Researcher: The target is an HNH endonuclease from Cyanophyceae, possibly just one domain of it. The site is mostly helical, with flanking loops, and the binder is a nanobody, numbered sequentially along its chain.

Target: MPMQRERYPDDWDAIALQIKTEAGWKCQECGRECRRSGETLSDFIDRVVTETPSQLLDEIIDKPARFILTVAHLNHIPEDCRRENLKALCSVCHCRYDLKAMARKKRLKREYHGQQRLFDLDN

Starting binder: QVQLQESGGGLVQAGGSLRLSCAASGSISSFASIGWYRQAPGKQRELVAVIVKEKIHLADSVKGRFTISRDNAKNTVYLQMDSLRPEDTAVYYCNANGEDPDGPQYWGQGTQVTVSS

This is the structural model for those sequences.
């Protein structure tokens, strides 16, 4: 389902920036260092890569989008911007979290349809 | 859109040398990173050498044997490979990344390097 930006508050960008800043620009699930707002890729590399060779450098060059920090709604309701419902996640952890929610939604929908079929048989 | 074209690969005996070139269709001075990866059969692609700003990063396996350089006026990056070993046998890919991590990565088609014993 595509993102419905109109369901987010008008100040969402400011809310998201605050959550990311409070997380120290690190993924709150896996600890991945992420690029700060406005930080160029080369400046990010200078900030987080302290030795050569480095597995971190290899991954940044190969998969730079993994190092973008996002803000996830834990209950998947964009209107619910309470602090306890928001988590700063790198793109990898955010995608993984959303995939788990999609699988749960499909299971619950299957269980609901099973119940309706039983009611229909009682007719 | 930037195109990268590698050249200079081939068959060489152990202890020999090759120089790889990667010509870009646009300015290379604006990239966040530009350099070389390689992939041997059955192995994951690995970084060989990359330039980030003015810093050179080399894999431990090639330090002292490989040198990376660039010529911004020719929009070309070079990999000088000396003291080649059979384990250097791989397809070598040129890679470039812009400063925007959401932007496109650029990869060449690869050039085969084969080092015979």
């Amino acid at each position: 389902m595509p993102m419905q930006r109109e369901r987010y508050p008008d100040d969402w960008d400011a809310i998201a920036l605050q959550i990311k800043t409070e997380a120290g620009w690190k993924c709150q699930e896996c600890g991945r260092e992420c690029r700060r707002s406005g930080e160029t890729l080369s400046d990010f590399i200078d900030r987080v890569v302290t030795e050569t060779p480095s597995q971190l450098l290899d991954e940044i060059i190969d998969k730079p989008a993994r190092f973008i920090l996002t803000v996830a709604h834990l209950n998947h309701i964009p209107e619910d911007c309470r602090r306890e419902n928001l988590k700063a996640l790198c793109s990898v952890c955010h995608c993984r979290y959303d995939l788990k929610a999609m699988a749960r939604k499909k299971r619950l929908k299957r269980e609901y349809h099973g119940q309706q079929r039983l009611f229909d048989l009682d007719n | 859109q930037v195109q990268l074209q590698e050249s200079g690969g081939g068959l060489v005996q152990a202890g020999g040398s090759l120089r790889l070139s990667c010509a870009a269709s646009g300015s290379i001075s604006s990239f966040a990173s530009i350099g070389w990866y390689r992939q041997a059969p059955g192995k994951q692609r690995e970084l060989v050498a990359v330039i980030v700003k003015e810093k050179i990063h080399l894999a431990d396996s090639v330090k002292g044997r490989f040198t990376i350089s660039r010529d911004n006026a020719k929009n070309t990056v070079y990999l000088q490979m000396d003291s080649l070993r059979p384990e250097d046998t791989a397809v070598y890919y040129c890679n470039a990344n812009g400063e925007d991590p959401d932007g496109p990565q650029y990869w060449g088609q690869g050039t085969q390097v084969t080092v015979s014993s």

Modeller: The structures are models, and every verdict on binding is a prediction drawn from them, not a measurement.

Researcher: I'm thinking about S33W for the binder. Worth it?

Modeller: Probably, yes; a gain in binding is predicted. In CDR1, Ser33 only grazes target Ile61, whereas tryptophan reaches Leu41, Ile45, Ile60, Ile61 and Pro64. Covering this hydrophobic patch likely outweighs losing binder Arg45's salt bridge to target Asp62. Trp33 joins the parent sequence, our running best.

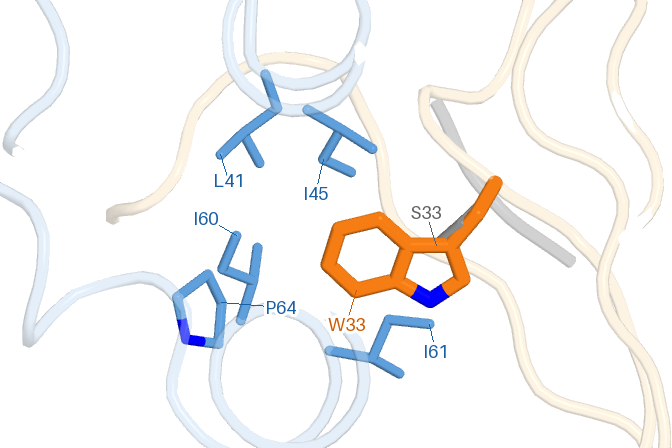
S33W beside target Leu41, Ile45, Ile60, Ile61 and Pro64, with the old side chain gray, the new one orange and target residues blue. Throughout, dashed lines are the polar contacts of just the one model drawn; the text follows the consensus of the predictions, so the two can differ.

Researcher: Suppose someone swaps in W33V+V50Q+K55H+G98Y. An upgrade?

Modeller: No, a large predicted downgrade, with no reliable pose. The mutations remove the tryptophan ring, put a polar group where Val50 meets target Ile61, and replace Lys55, which pairs with target Asp46. Their individual effects can't be separated.

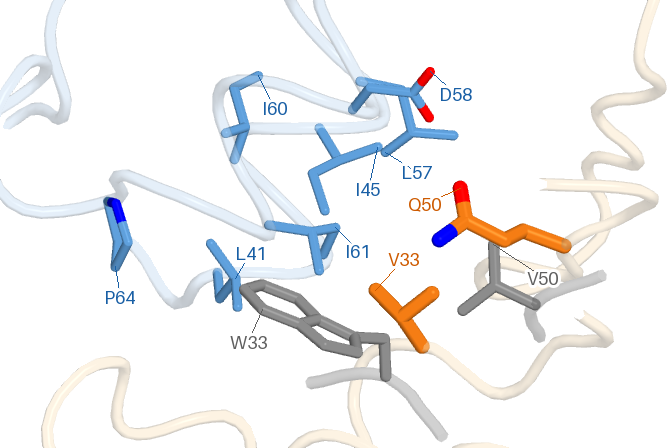
W33V and V50Q near target Leu41, Ile45 and Ile61.

Researcher: How would you rate K55R?

Modeller: Neutral for binding, most likely. This CDR2 arginine keeps lysine's salt bridge to target Asp46 and adds packing and a hydrogen bond to the backbone at Val49. Either positive side chain seems adequate, and the parent sequence stays.

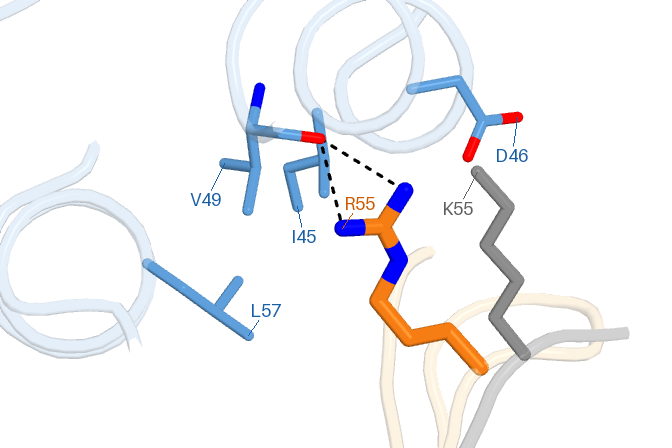
K55R beside target Asp46 and Val49.

Researcher: Is K53D worth making?

Modeller: Probably not; predicted binding falls sharply, and the pose becomes uncertain. Lys53 in CDR2 rests on target Ser42 and forms a salt bridge with Asp43. Aspartate would presumably turn that attraction into repulsion.

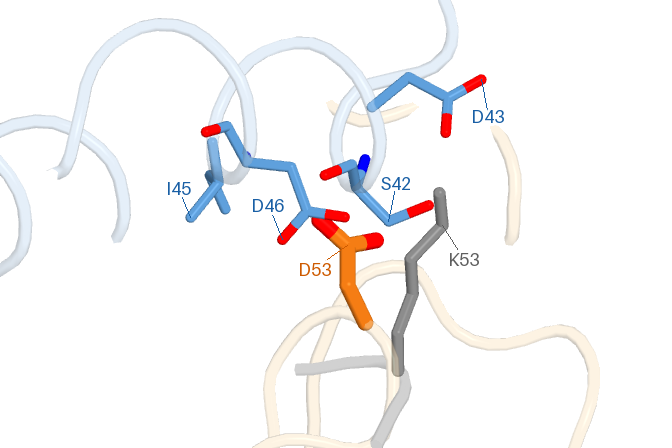
K53D laid onto the earlier pose, near target Ser42, Asp43 and Asp46.

Researcher: Would V50Y+K53T+G98L+E99F be an upgrade?

Modeller: No, a steep downgrade is predicted, without a trustworthy pose. Lys53's charge goes, as does the CDR3 side chain of Glu99, a residue hydrogen-bonded to target Leu41 and Ser42. Added bulk at 50 and 98 may contribute too.

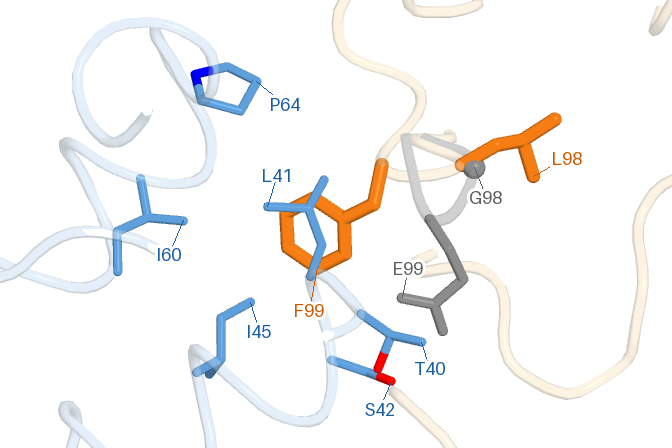
E99F and G98L laid onto the earlier pose, near target Thr40, Leu41 and Ser42.

Researcher: Rate E99R on its own.

Modeller: Very harmful in the prediction, with no dependable pose. Glutamate can accept hydrogen bonds from the target backbone at Leu41 and Ser42. Arginine's longer side chain is a donor, so it probably can't substitute.

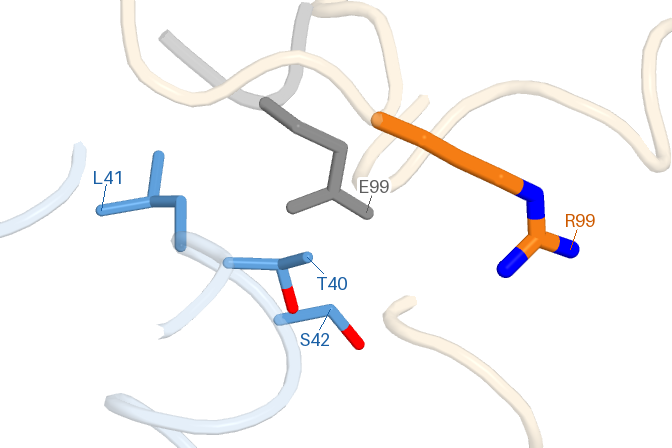
E99R beside target Thr40, Leu41 and Ser42.

Researcher: Is L58V+E99I+P101L worthwhile?

Modeller: Probably not; binding is predicted to drop heavily, and no convincing pose emerges. Isoleucine can't reproduce Glu99's side-chain hydrogen bonds, a plausible cause. But Pro101, which lies against target Arg35, Leu41, Pro64 and Ile68, changes too, as does the marginal Leu58.

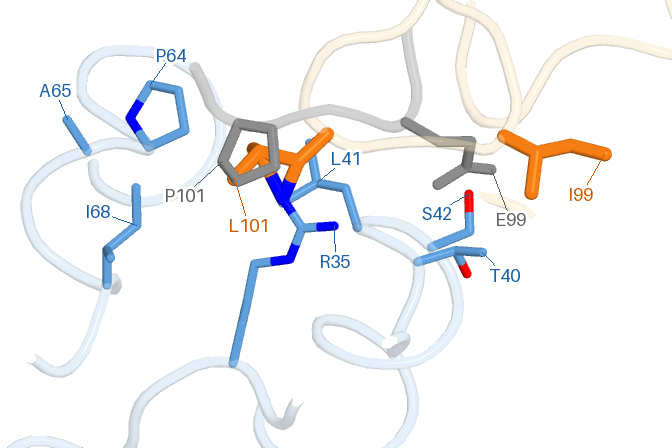
P101L and E99I near target Arg35, Leu41, Ser42 and Ile68.

Researcher: Suppose we swap in A32G+K53R+G98R. Any better?

Modeller: No, far worse by prediction. Arg53 keeps the salt bridge to target Asp43, but Gly32 gives up alanine's packing on Leu41, and Arg98 finds no steady partner. Binder Trp33 also loses Ile60 and Pro64, and Glu99 its backbone-to-backbone bond with Leu41, suggesting a looser fit around the hydrophobic patch.

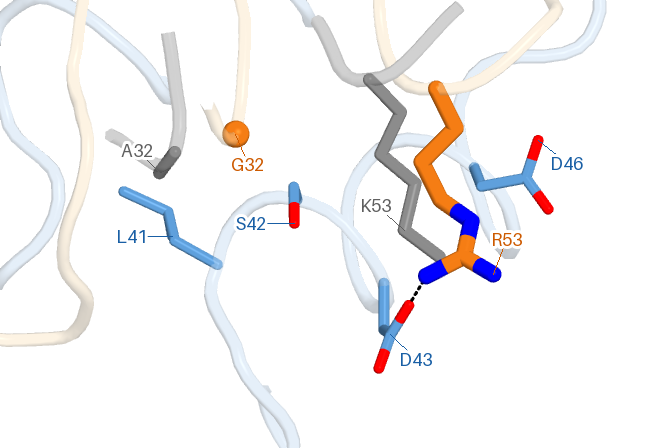
K53R and A32G near target Leu41, Ser42 and Asp43.

Researcher: Your rating for A32Q+H57I+E99K?

Modeller: Very harmful to binding, most likely, and the pose is unresolved. Lys99 puts a positive charge where arginine also fares badly. Still, changing Ala32 against target Leu41, or His57 against Thr52 and Leu57, could share the blame.

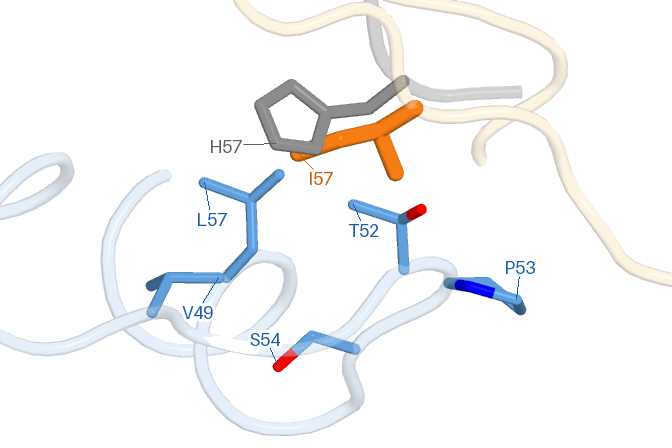
H57I near target Thr52 and Leu57.

Researcher: I'm considering F31L+K55R+E99Q+D102L. Worth it?

Modeller: Probably, yes; predicted binding improves. Gln99 still hydrogen-bonds to target Leu41 and Ser42, though the backbone-to-backbone bond goes. Arg55 keeps Asp46 and bonds to the backbone of Ile45 and Val49. Leu102 settles against Ile68, which aspartate only brushes, while position 31 has no steady contact either way. K55R alone is neutral, and no single mutation can be credited. All four enter the parent sequence.

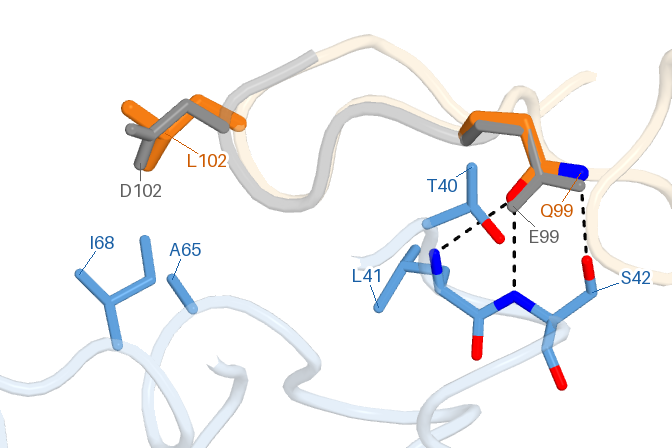
E99Q and D102L near target Leu41, Ser42 and Ile68.

Researcher: Would swapping in W33T+P101E+G103A be an upgrade?

Modeller: Yes, a predicted upgrade. Thr33 retains only target Ile61, Glu101 only Ile68, and Ala103 has no steady contact, while Leu102 leaves Ile68. However, binder Asn97 gains a hydrogen bond to Ile61's backbone, and Gln99's backbone gains one to Arg35. CDR3 may sit better, though the contacts don't fully explain the gain. All three carry forward.

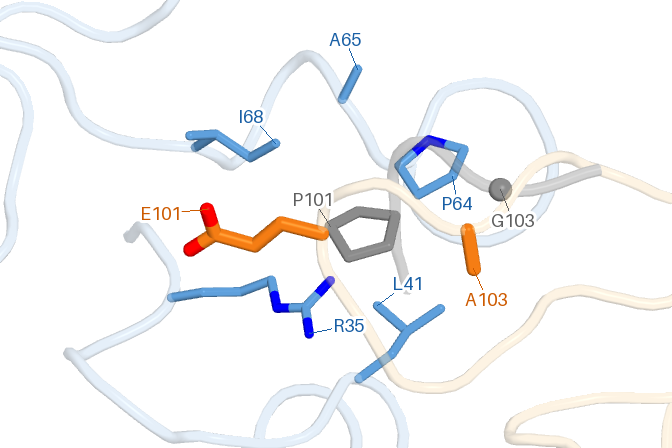
P101E and G103A near target Arg35, Pro64 and Ile68.

Researcher: Rate G98T.

Modeller: Strongly harmful, the prediction says. Gly98 only skims target Leu41 and threonine makes no steady contact, so contacts don't explain it. Glycine may permit a backbone shape that positions its neighbours, Asn97 and Gln99.

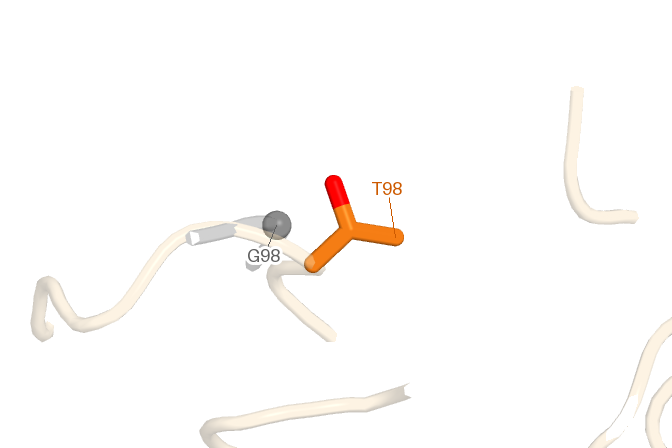
G98T with the old binder laid onto the new pose and no target residue close enough to draw.

Researcher: Is T33S+L58Y+L102D worth a try?

Modeller: Not for binding; no real change is expected. Ser33 has a lighter hold on target Ile61, Tyr58 loses a faint touch on Pro53, and position 102 stays out of steady contact. Small gains and losses in CDR2 may cancel. The parent sequence is unchanged.

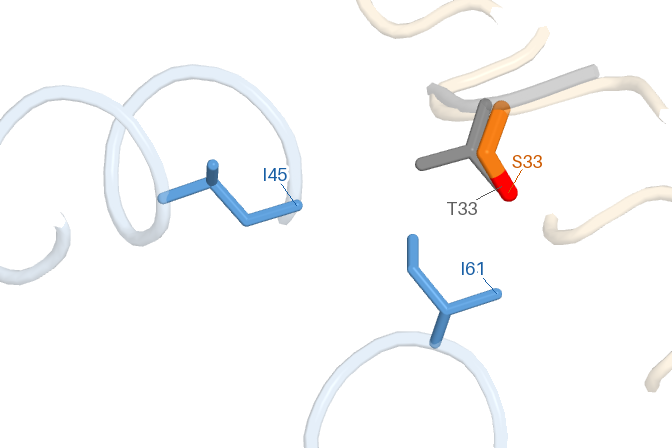
T33S beside target Ile45 and Ile61.

Researcher: Suppose it's T33V+R55I+L58F. An upgrade?

Modeller: No, a major predicted downgrade. Val33 still meets target Ile61 and Phe58 remains marginal, but Ile55 forfeits the Asp46 salt bridge and hardly reaches its surroundings. That is the likeliest cause, though this trial doesn't isolate it.

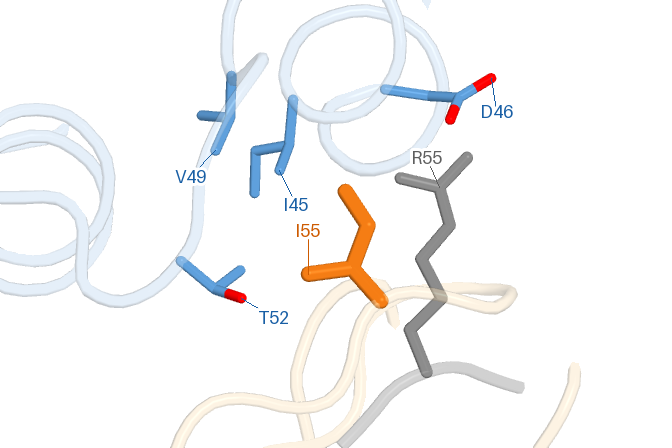
R55I near target Ile45, Asp46, Val49 and Thr52.

Researcher: How does A32K+V52G+Q99K rate?

Modeller: Very harmful, most likely, with no credible binding pose. Lysine replaces the hydrogen-bonding Gln99, another may crowd Ala32's spot against target Leu41, and glycine removes Val52's packing on Ser42 and Ile45. Any of these could matter.

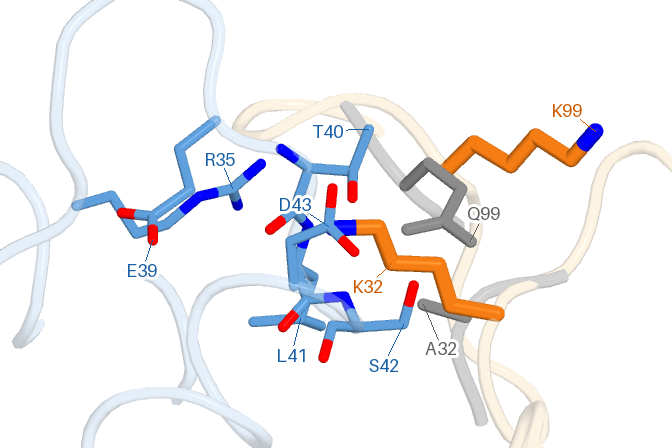
Q99K and A32K laid onto the earlier pose, near target Thr40, Leu41 and Ser42.

Researcher: Is Q105T worth it?

Modeller: Not for binding, which is predicted to stay about level. Gln105 in CDR3 hydrogen-bonds to the backbone of target Ile61 and Asp62, while the shorter threonine just brushes Ile61 and Pro64. Those bonds appear dispensable, but the parent sequence keeps glutamine.

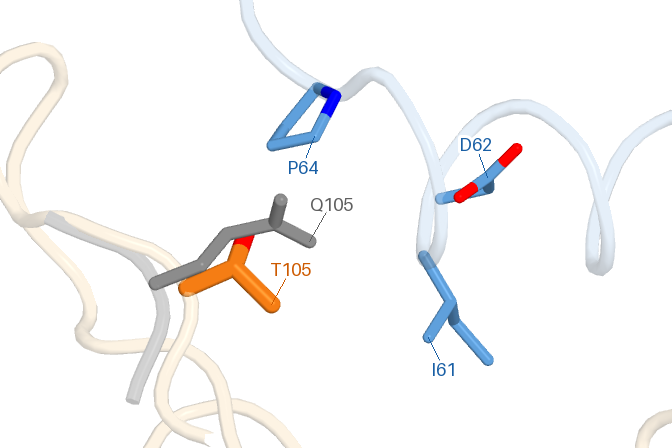
Q105T beside target Ile61, Asp62 and Pro64.

Researcher: Would R55M+N95S+G98S+Q105R be an upgrade?

Modeller: No, a predicted downgrade. Met55 trades the salt bridge to target Asp46 for packing on Ile45, Val49 and Thr52. Arg105 trades backbone hydrogen bonds for a salt bridge to Asp62, and the serines make little or no contact. Losing Arg55's charge or Gly98's flexibility may outweigh the new interactions.

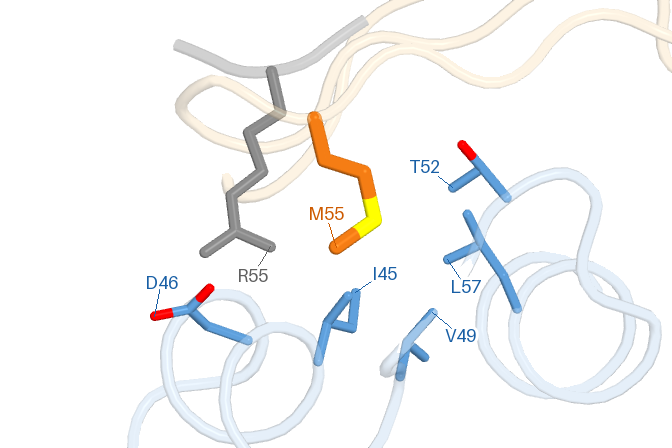
R55M near target Ile45, Asp46, Val49 and Thr52.

Researcher: Which design is best overall?

Modeller: The one carrying F31L+S33T+K55R+E99Q+P101E+D102L+G103A relative to the start. It is predicted to bind far better, with moderate confidence in the modelled interface.

Final binder: QVQLQESGGGLVQAGGSLRLSCAASGSISSLATIGWYRQAPGKQRELVAVIVKERIHLADSVKGRFTISRDNAKNTVYLQMDSLRPEDTAVYYCNANGQDELAPQYWGQGTQVTVSS

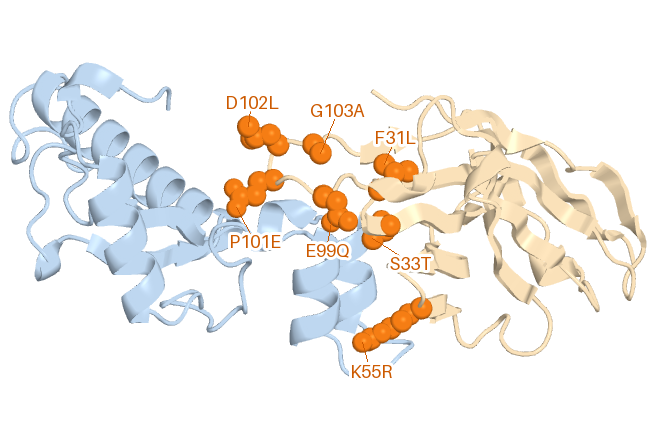
The final complex, with the target pale blue, the binder pale orange and side chains that differ from the start as orange spheres.

Researcher: So what does this target want from a binder?

Modeller: The predictions favor positive side chains at binder positions 53 and 55, facing target Asp43 and Asp46, with lysine or arginine both serving at 55. They favor glutamine or glutamate at 99, bonding to Leu41 and Ser42, and glycine at 98.

The best model covers target Leu41, Ile45 and Ile61 with binder Ala32, Thr33, Tyr37, Leu47, Val50 and Val52, while His57 meets Thr52 and Leu57. Tryptophan at 33 helps in the starting design but isn't essential, and 105 tolerates threonine.

The clearest things to avoid are aspartate at 53, threonine at 98 and arginine at 99. Other replacements for Gly98, lysine or hydrophobic residues at 99, and hydrophobic residues at 55 also look unfavorable, though only in combination with other mutations.